# Tuning an antibody interface against the ATP synthase epsilon chain

The target is the epsilon chain of ATP synthase: MSALKVELVAADRKVWEGEAASVSARSIDGELGILPGHTPLLGVLVTGDVRIHTGGGTETVTIDSGFLSVDHDRVVIVADNVDAASLTSAQTA

The starting binder is an antibody Fv, with heavy-chain and light-chain variable domains: VH: QVQLVQSGAEVKKPGASVKVSCKAFGYTFTTDVSHWVRQAPGQGLEWVGWIIFLVGLTNYAQKFQGRVTMTRDTSISTAYMELSRLRSDDTAVYYCARLPAGLSLNYIWGQGTMVTVSS VL: DIQMTQSPSSVSASVGDRVTIACRASESVSSLLNWYQQRPGKAPQLLIYAASSLQSGVPSRFSGSGSGTDFTLTINSLQPEDFATYYCQQLKSIPLTFGGGTKLEIK

Backbone model:
Amino acid sequence: MSALKVELVAADRKVWEGEAASVSARSIDGELGILPGHTPLLGVLVTGDVRIHTGGGTETVTIDSGFLSVDHDRVVIVADNVDAASLTSAQTA
Amino acid sequence: QVQLVQSGAEVKKPGASVKVSCKAFGYTFTTDVSHWVRQAPGQGLEWVGWIIFLVGLTNYAQKFQGRVTMTRDTSISTAYMELSRLRSDDTAVYYCARLPAGLSLNYIWGQGTMVTVSS
Amino acid sequence: DIQMTQSPSSVSASVGDRVTIACRASESVSSLLNWYQQRPGKAPQLLIYAASSLQSGVPSRFSGSGSGTDFTLTINSLQPEDFATYYCQQLKSIPLTFGGGTKLEIK
Repeated sequence: MSALKVELVAADRKVWEGEAASVSARSIDGELGILPGHTPLLGVLVTGDVRIHTGGGTETVTIDSGFLSVDHDRVVIVADNVDAASLTSAQTA
Repeated sequence: QVQLVQSGAEVKKPGASVKVSCKAFGYTFTTDVSHWVRQAPGQGLEWVGWIIFLVGLTNYAQKFQGRVTMTRDTSISTAYMELSRLRSDDTAVYYCARLPAGLSLNYIWGQGTMVTVSS
Repeated sequence: DIQMTQSPSSVSASVGDRVTIACRASESVSSLLNWYQQRPGKAPQLLIYAASSLQSGVPSRFSGSGSGTDFTLTINSLQPEDFATYYCQQLKSIPLTFGGGTKLEIK
């Protein structure tokens, strides 16, 4: 079973880390969806939600801008400002 | 004002390595991506790779995989590119370009570093 | 890899002329395309991002158009400082390839 290894970081802290079945985010080119096996990509993210789909449900983080990198099922999201108030399970990962 | 300053020109023999630095002045950036682009004399631009400054994660064009290493020092706002096992066709001007987080696809470019590889 | 083909490879024109430079991608890059100007001995400078958006400080005589695979840079009423080499670059997928360049020369 394939999974993504996801990190979401801001300049001062790691906001979320864990495994996910998929990640979606809003890029300058529209909605960006990442599944296991995705080819290497650097996406430029705009204001919107990053959605991390886990076995326990969907975690949502609102960002103002940032980047998403995927390579060999490792997803790293770097954001300037993050509103993580809606995260419910990130602390356990 | 924001600018990128690269290290000076280098002359190298085949088989050697070169390390080029790119230091940012006028702001601190930890959430940007540093790109490296080269240009052989009289030729076009060629993308080498990128490093995500905050986390040190890299991605290289397949052509350079195994010979290029990109690193950074967040405490001095500096990105580095090292190219090993140099050969004559690596002779080029090497540019850094950095895209701060929160900006669109706008690049800020360094002045370029000439690397000459000759016996 | 996405190949970027620029045409023409060079163009000779006079001050005041209108010039059009084409860039074609081997597969869709959506609107993720930049145009750069490079004067001799200088680093490239961004002119147009996201296919058609003018970078701050760039004269309005420059414009970009297109999406998908076919893109155009247009320079209206050439000025002496516009004689340079122009490059397109796709930002859709790694490696972030450039076109071969178009050298704009004074006639």

The site lies mostly on the target's β-strands, where Val9, Leu42, Phe67, Val76 and Val78 form a hydrophobic surface. Polar target residues, including Asp29, Ser65, Asp71 and Asp80, offer hydrogen bonds. The antibody's heavy-chain loops (CDR-H1, H2 and H3) cover the strands, while its light-chain loops reach target Asp29 and Pro40. Numbering is sequential along each chain rather than by an antibody scheme.

Each round makes one change to the current lead, initially the starting design, and compares the two. All structures and outcomes here are predictions from a model, and none has been tested by experiment.

## CDR-H2 and CDR-H1 on the strands

Round 1 makes the heavy-chain change Leu57→Lys, and predicted affinity falls sharply. The leucine, in CDR-H2, rests against target Val76, whereas the lysine variant cannot be placed reliably on the target. The likely cost is trading a hydrophobic contact for a charge that prefers water.

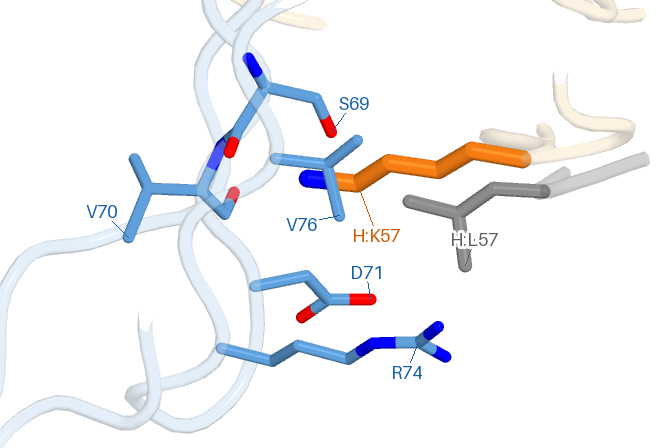
Heavy-chain Leu57→Lys is laid onto the earlier pose, with the old side chain gray, the new one orange, and target Ser69, Asp71, Arg74 and Val76 blue. These views use one predicted model apiece and draw its polar contacts as dashes; the description keeps to bonds found in a majority of the models.

In round 2, heavy-chain Leu54→Gly is predicted to bind much worse. This CDR-H2 leucine touches target Val9, Ala11 and Val78, and without it no dependable binding mode emerges. Glycine has no side chain to cover that patch and may also loosen the loop.

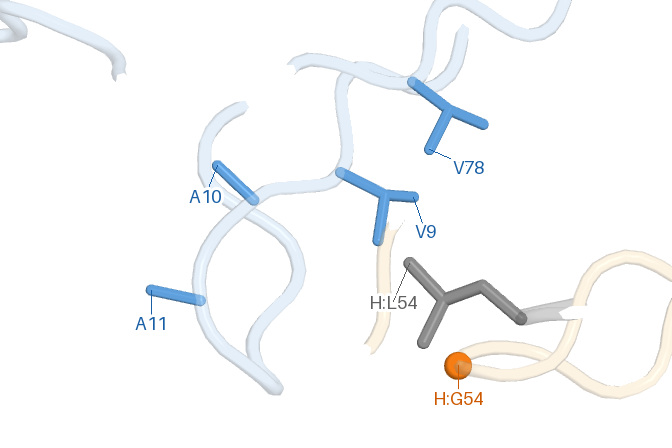
Heavy-chain Leu54→Gly is shown with target Val9, Ala10, Ala11 and Val78.

Round 3 tries heavy-chain Val33→Gln in CDR-H1, which ranks far lower. Valine sits against target Leu42 and Phe67, while the variant's placement is uncertain. A longer side chain ending in an amide probably suits these nonpolar neighbors poorly, since their side chains cannot satisfy its hydrogen bonds.

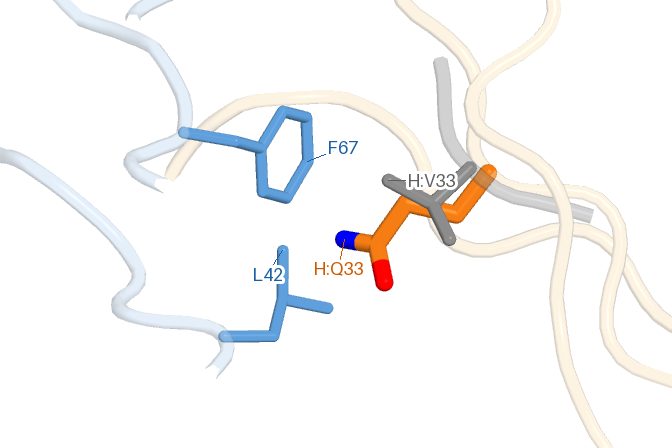
Heavy-chain Val33→Gln is overlaid on the earlier pose beside target Leu42 and Phe67.

## CDR-H3 and the surrounding loops

Round 4 brings heavy-chain Leu105→Trp, and predicted affinity is about unchanged. Leucine contacts target Ile28 and Val44, but tryptophan finds no lasting partner, and heavy-chain Leu54 also loses touch with target Val78. Shedding these contacts at no clear cost suggests that position 105 contributes little. The current lead keeps its leucine.

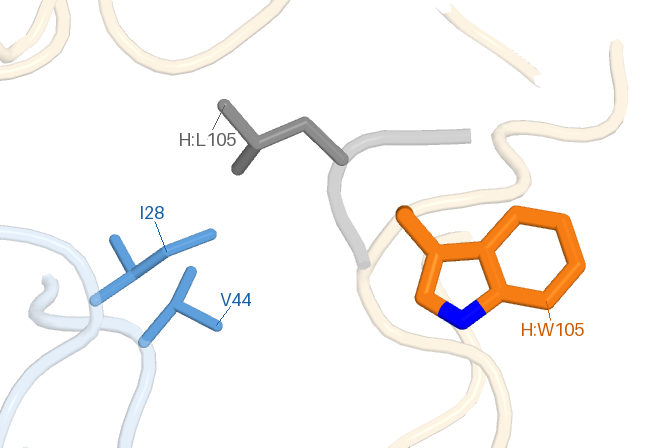
Heavy-chain Leu105→Trp appears with target Ile28 and Val44.

With heavy-chain Ala101→Ser, round 5 gives what is expected to be a weaker binder. The alanine's methyl group, in CDR-H3, lies against target Phe67, and the serine variant has no well-defined position. Serine adds only a hydroxyl, so polarity beside the ring is a plausible cause.

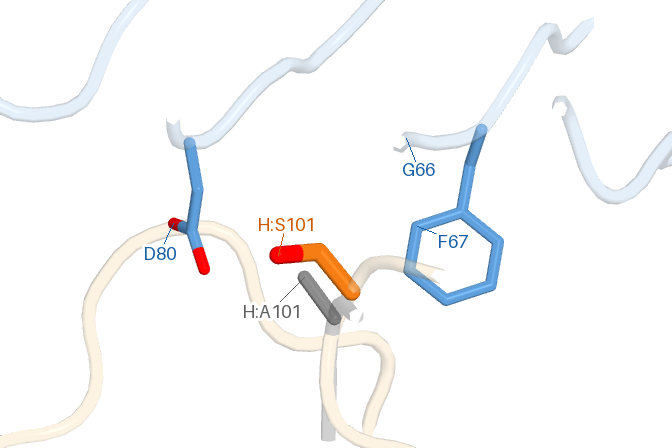
Heavy-chain Ala101→Ser is drawn with target Gly66, Phe67 and Asp80.

Round 6, heavy-chain Thr31→Ser, is strongly disfavored by the calculation. This CDR-H1 threonine leans on target Val78 and hydrogen-bonds to target Asp80, while the variant's contacts are unresolved. Serine keeps the hydroxyl but lacks the methyl group, which points to the branched, nonpolar part as the one that matters.

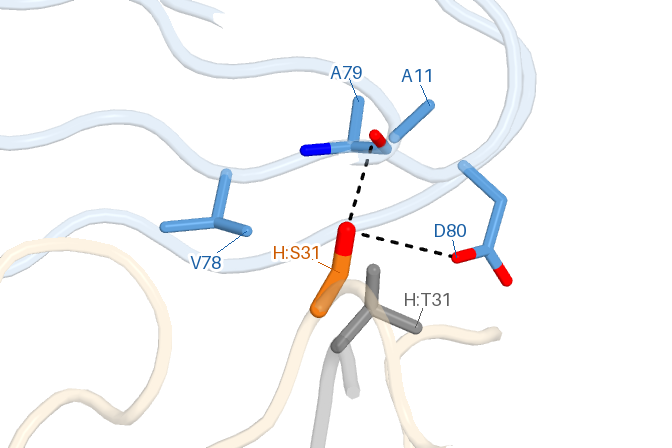
Heavy-chain Thr31→Ser is shown among target Ala11, Val78, Ala79 and Asp80.

Round 7 returns to CDR-H2 with heavy-chain Leu57→Glu, and predicted affinity falls, though less than with lysine. The contact with target Val76 again gives way to an uncertain complex. Because both charges rank below leucine, lost hydrophobic packing is a better explanation than the sign of the charge.

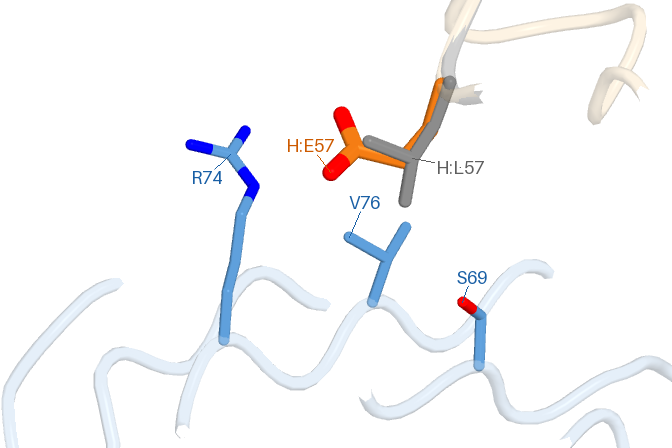
Heavy-chain Leu57→Glu appears beside target Ser69, Arg74 and Val76.

In round 8, heavy-chain Ala101→Arg ranks far lower. Target Asp80 is nearby, but the model yields no trustworthy complex that could show a salt bridge. Arginine is probably too long and too polar for the spot where alanine meets target Phe67.

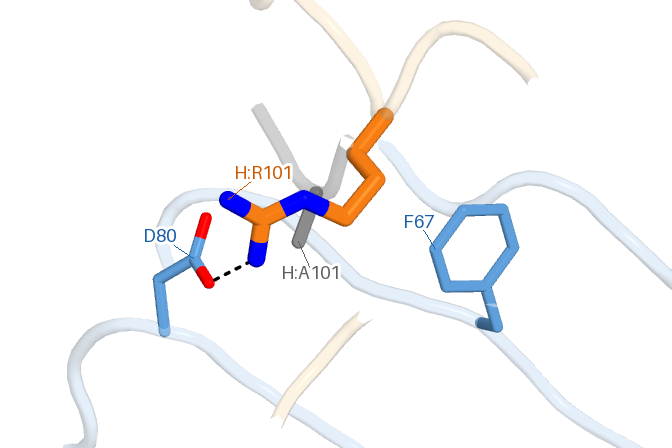
Heavy-chain Ala101→Arg is drawn with target Phe67 and Asp80.

Round 9 makes the light-chain change Ser30→Leu, which is predicted to bind much worse. This CDR-L1 serine hydrogen-bonds to target Asp29, and the leucine variant settles into no clear arrangement. A leucine side chain cannot make that bond and may shield the carboxylate from water.

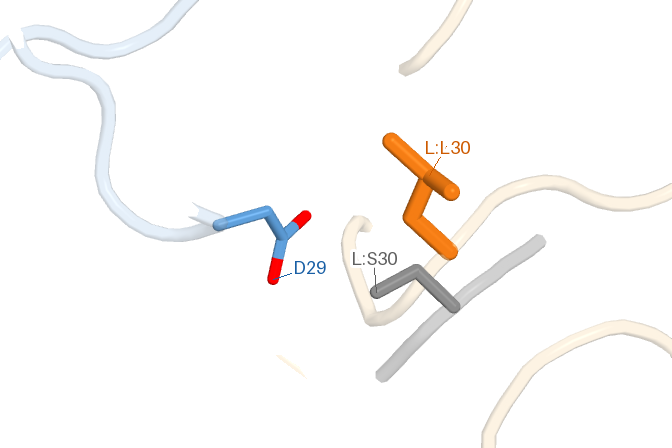
Light-chain Ser30→Leu is shown next to target Asp29.

Heavy-chain Ala101→His, in round 10, lowers predicted affinity. Histidine can stack on aromatic rings, yet no convincing arrangement replaces alanine's contact with target Phe67. Its bulk, its polarity or both may be responsible, and the starting design remains the current lead.

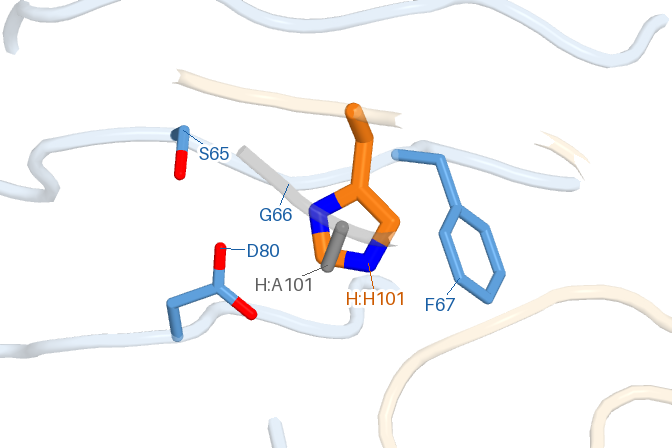
Heavy-chain Ala101→His appears with target Ser65, Gly66, Phe67 and Asp80.

## Around target Phe67

Round 11 introduces heavy-chain Asp32→Ser in CDR-H1, and predicted affinity rises sharply. Both residues only graze target Phe67, although neighboring heavy-chain Thr31 now packs against that ring. The contacts alone do not explain so large an effect. One possibility is that serine removes a charge that is costly beside a hydrophobic surface, in a site that also holds acidic residues. This variant becomes the current lead.

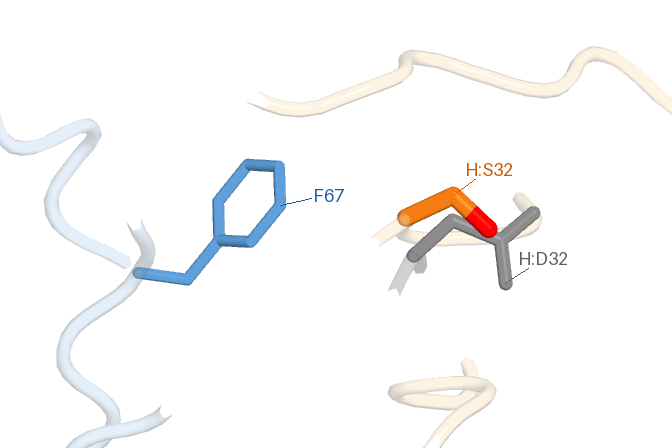
Heavy-chain Asp32→Ser is shown beside target Phe67.

Round 12 adds heavy-chain Ala101→Tyr to that lead, and the result is expected to be a much weaker binder. Alanine's contact with target Phe67 is exchanged for a complex too uncertain to interpret. Serine, arginine, histidine and tyrosine are all larger and more polar than alanine, so together they suggest a tight, nonpolar space.

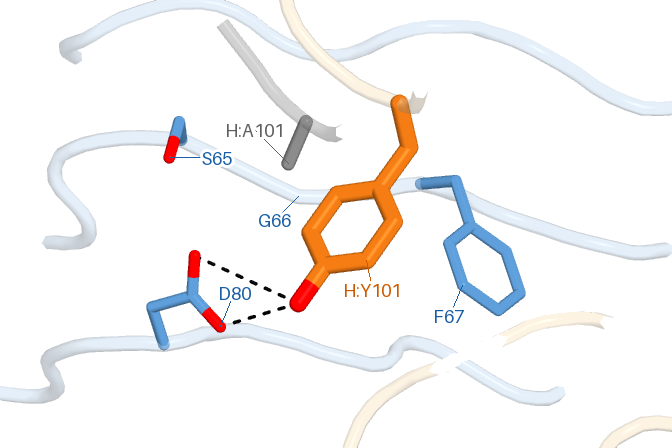
Heavy-chain Ala101→Tyr is drawn among target Ser65, Gly66, Phe67 and Asp80.

## CDR-H2 at target Asp71 and Val78

In round 13, heavy-chain Asn59→Lys makes predicted affinity fall steeply. Asparagine hydrogen-bonds to target Asp71, and although lysine carries the complementary charge, its variant cannot be docked with confidence. The interaction may depend on the reach and geometry of the shorter amide.

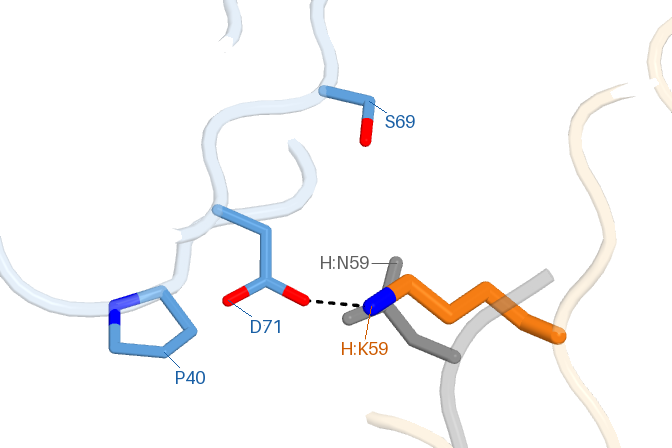
Heavy-chain Asn59→Lys appears with target Pro40, Ser69 and Asp71.

Round 14 tests heavy-chain Ile52→Thr, which the calculation strongly disfavors. In the current lead, isoleucine presses against target Val78, while threonine leaves the binding mode in doubt. Both are β-branched, so the smaller size and added hydroxyl are the likely liabilities.

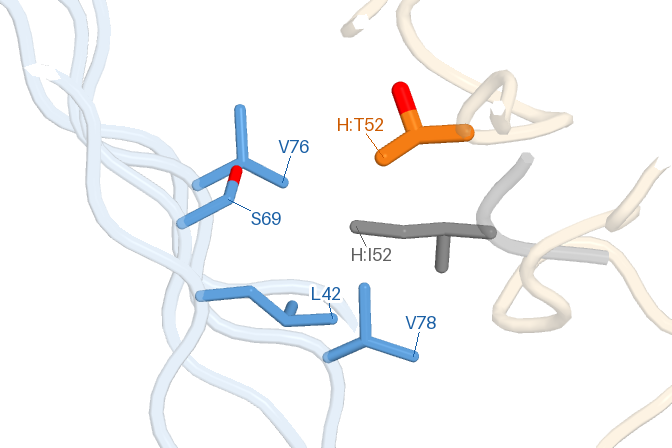
Heavy-chain Ile52→Thr is shown with target Leu42, Ser69, Val76 and Val78.

## The light-chain loops

Round 15 tries light-chain Ser30→Lys, which ranks about level with the current lead. The hydrogen bond to target Asp29 becomes a glancing contact, and light-chain Leu32 no longer rests on target Ile28. Attraction between opposite charges may offset these losses. Set beside the leucine result, obtained on the earlier lead, this suggests that polarity matters more here than one particular bond. Serine stays.

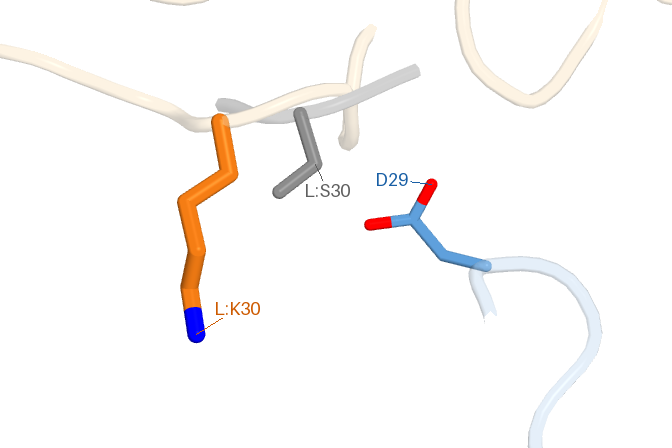
Light-chain Ser30→Lys is drawn beside target Asp29.

In round 16, light-chain Leu96→Phe is predicted to bind better. The CDR-L3 leucine has no consistent contact with the target, whereas phenylalanine reaches target Leu42, probably filling a hydrophobic gap. Heavy-chain Thr31 loses its contact with target Phe67, a further reason to doubt that this contact explains round 11. Phe96 joins heavy-chain Ser32 in the current lead.

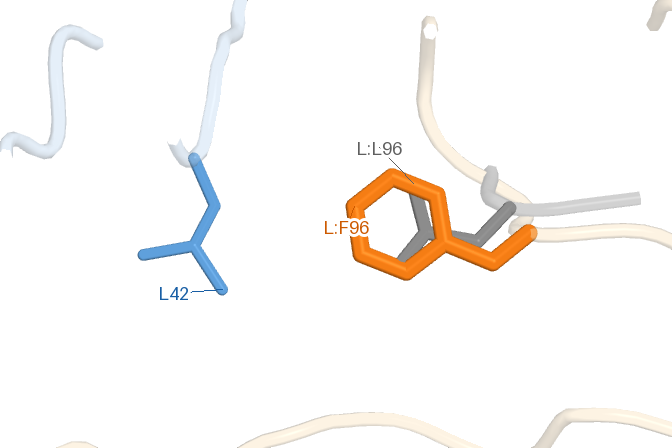
Light-chain Leu96→Phe is shown with target Leu42.

## CDR-H1 at target Val78 and Asp80

Round 17 makes the heavy-chain change Thr31→Ile, and predicted affinity rises. Isoleucine gives up the hydrogen bond to target Asp80 but keeps the contact with Val78, and it also packs against target Ala11, Phe67, Ala79 and Asp80. Next door, heavy-chain Thr30 gains a contact with target Ala11. As the serine variant also suggests, nonpolar packing seems to be worth more here than the hydroxyl. The change is kept.

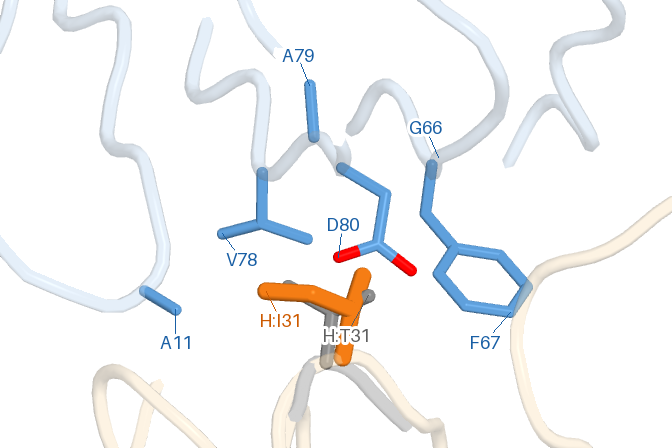
Heavy-chain Thr31→Ile appears among target Ala11, Phe67, Val78, Ala79 and Asp80.

## The interface as a whole

The best design combines heavy-chain Asp32→Ser and Thr31→Ile with light-chain Leu96→Phe, and it is predicted to bind far better than the start, in a confidently modeled complex.

Its sequence is: VH: QVQLVQSGAEVKKPGASVKVSCKAFGYTFTISVSHWVRQAPGQGLEWVGWIIFLVGLTNYAQKFQGRVTMTRDTSISTAYMELSRLRSDDTAVYYCARLPAGLSLNYIWGQGTMVTVSS VL: DIQMTQSPSSVSASVGDRVTIACRASESVSSLLNWYQQRPGKAPQLLIYAASSLQSGVPSRFSGSGSGTDFTLTINSLQPEDFATYYCQQLKSIPFTFGGGTKLEIK

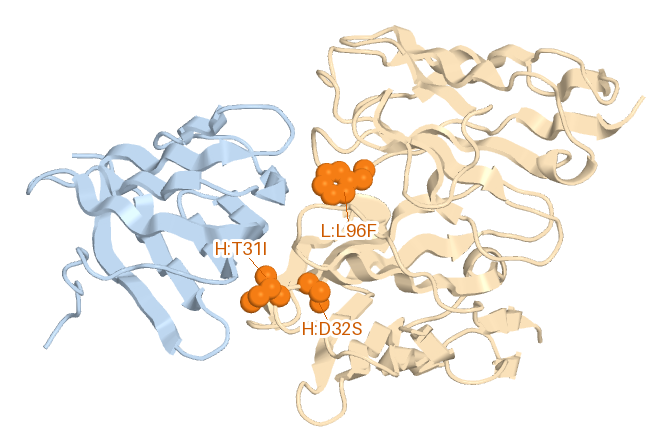
The whole complex shows the target in pale blue and the binder in pale orange, with the side chains that differ from the start as orange spheres.

The predictions favor a binder that covers the target's strands with well-fitted nonpolar side chains. Heavy-chain Ile31, Ile52, Leu54 and Leu57 cover the patch formed by target Val9, Ala11, Val76 and Val78. Heavy-chain Val33 and light-chain Phe96 meet target Leu42, while target Phe67 is best matched at heavy-chain position 101 by alanine, among the residues tried. Heavy-chain position 105 appears to matter less.

Polar residues are favored in particular places: a neutral serine at heavy-chain position 32, asparagine at heavy-chain position 59 facing target Asp71, and serine or lysine at light-chain position 30 facing target Asp29.

The calculations argue against aspartate at heavy-chain position 32, larger or more polar residues at heavy-chain position 101, and leucine at light-chain position 30. They also discourage trimming the hydrophobic side chains of CDR-H1 and CDR-H2 or making them polar, and counting on a nearby target aspartate to reward a new positive charge.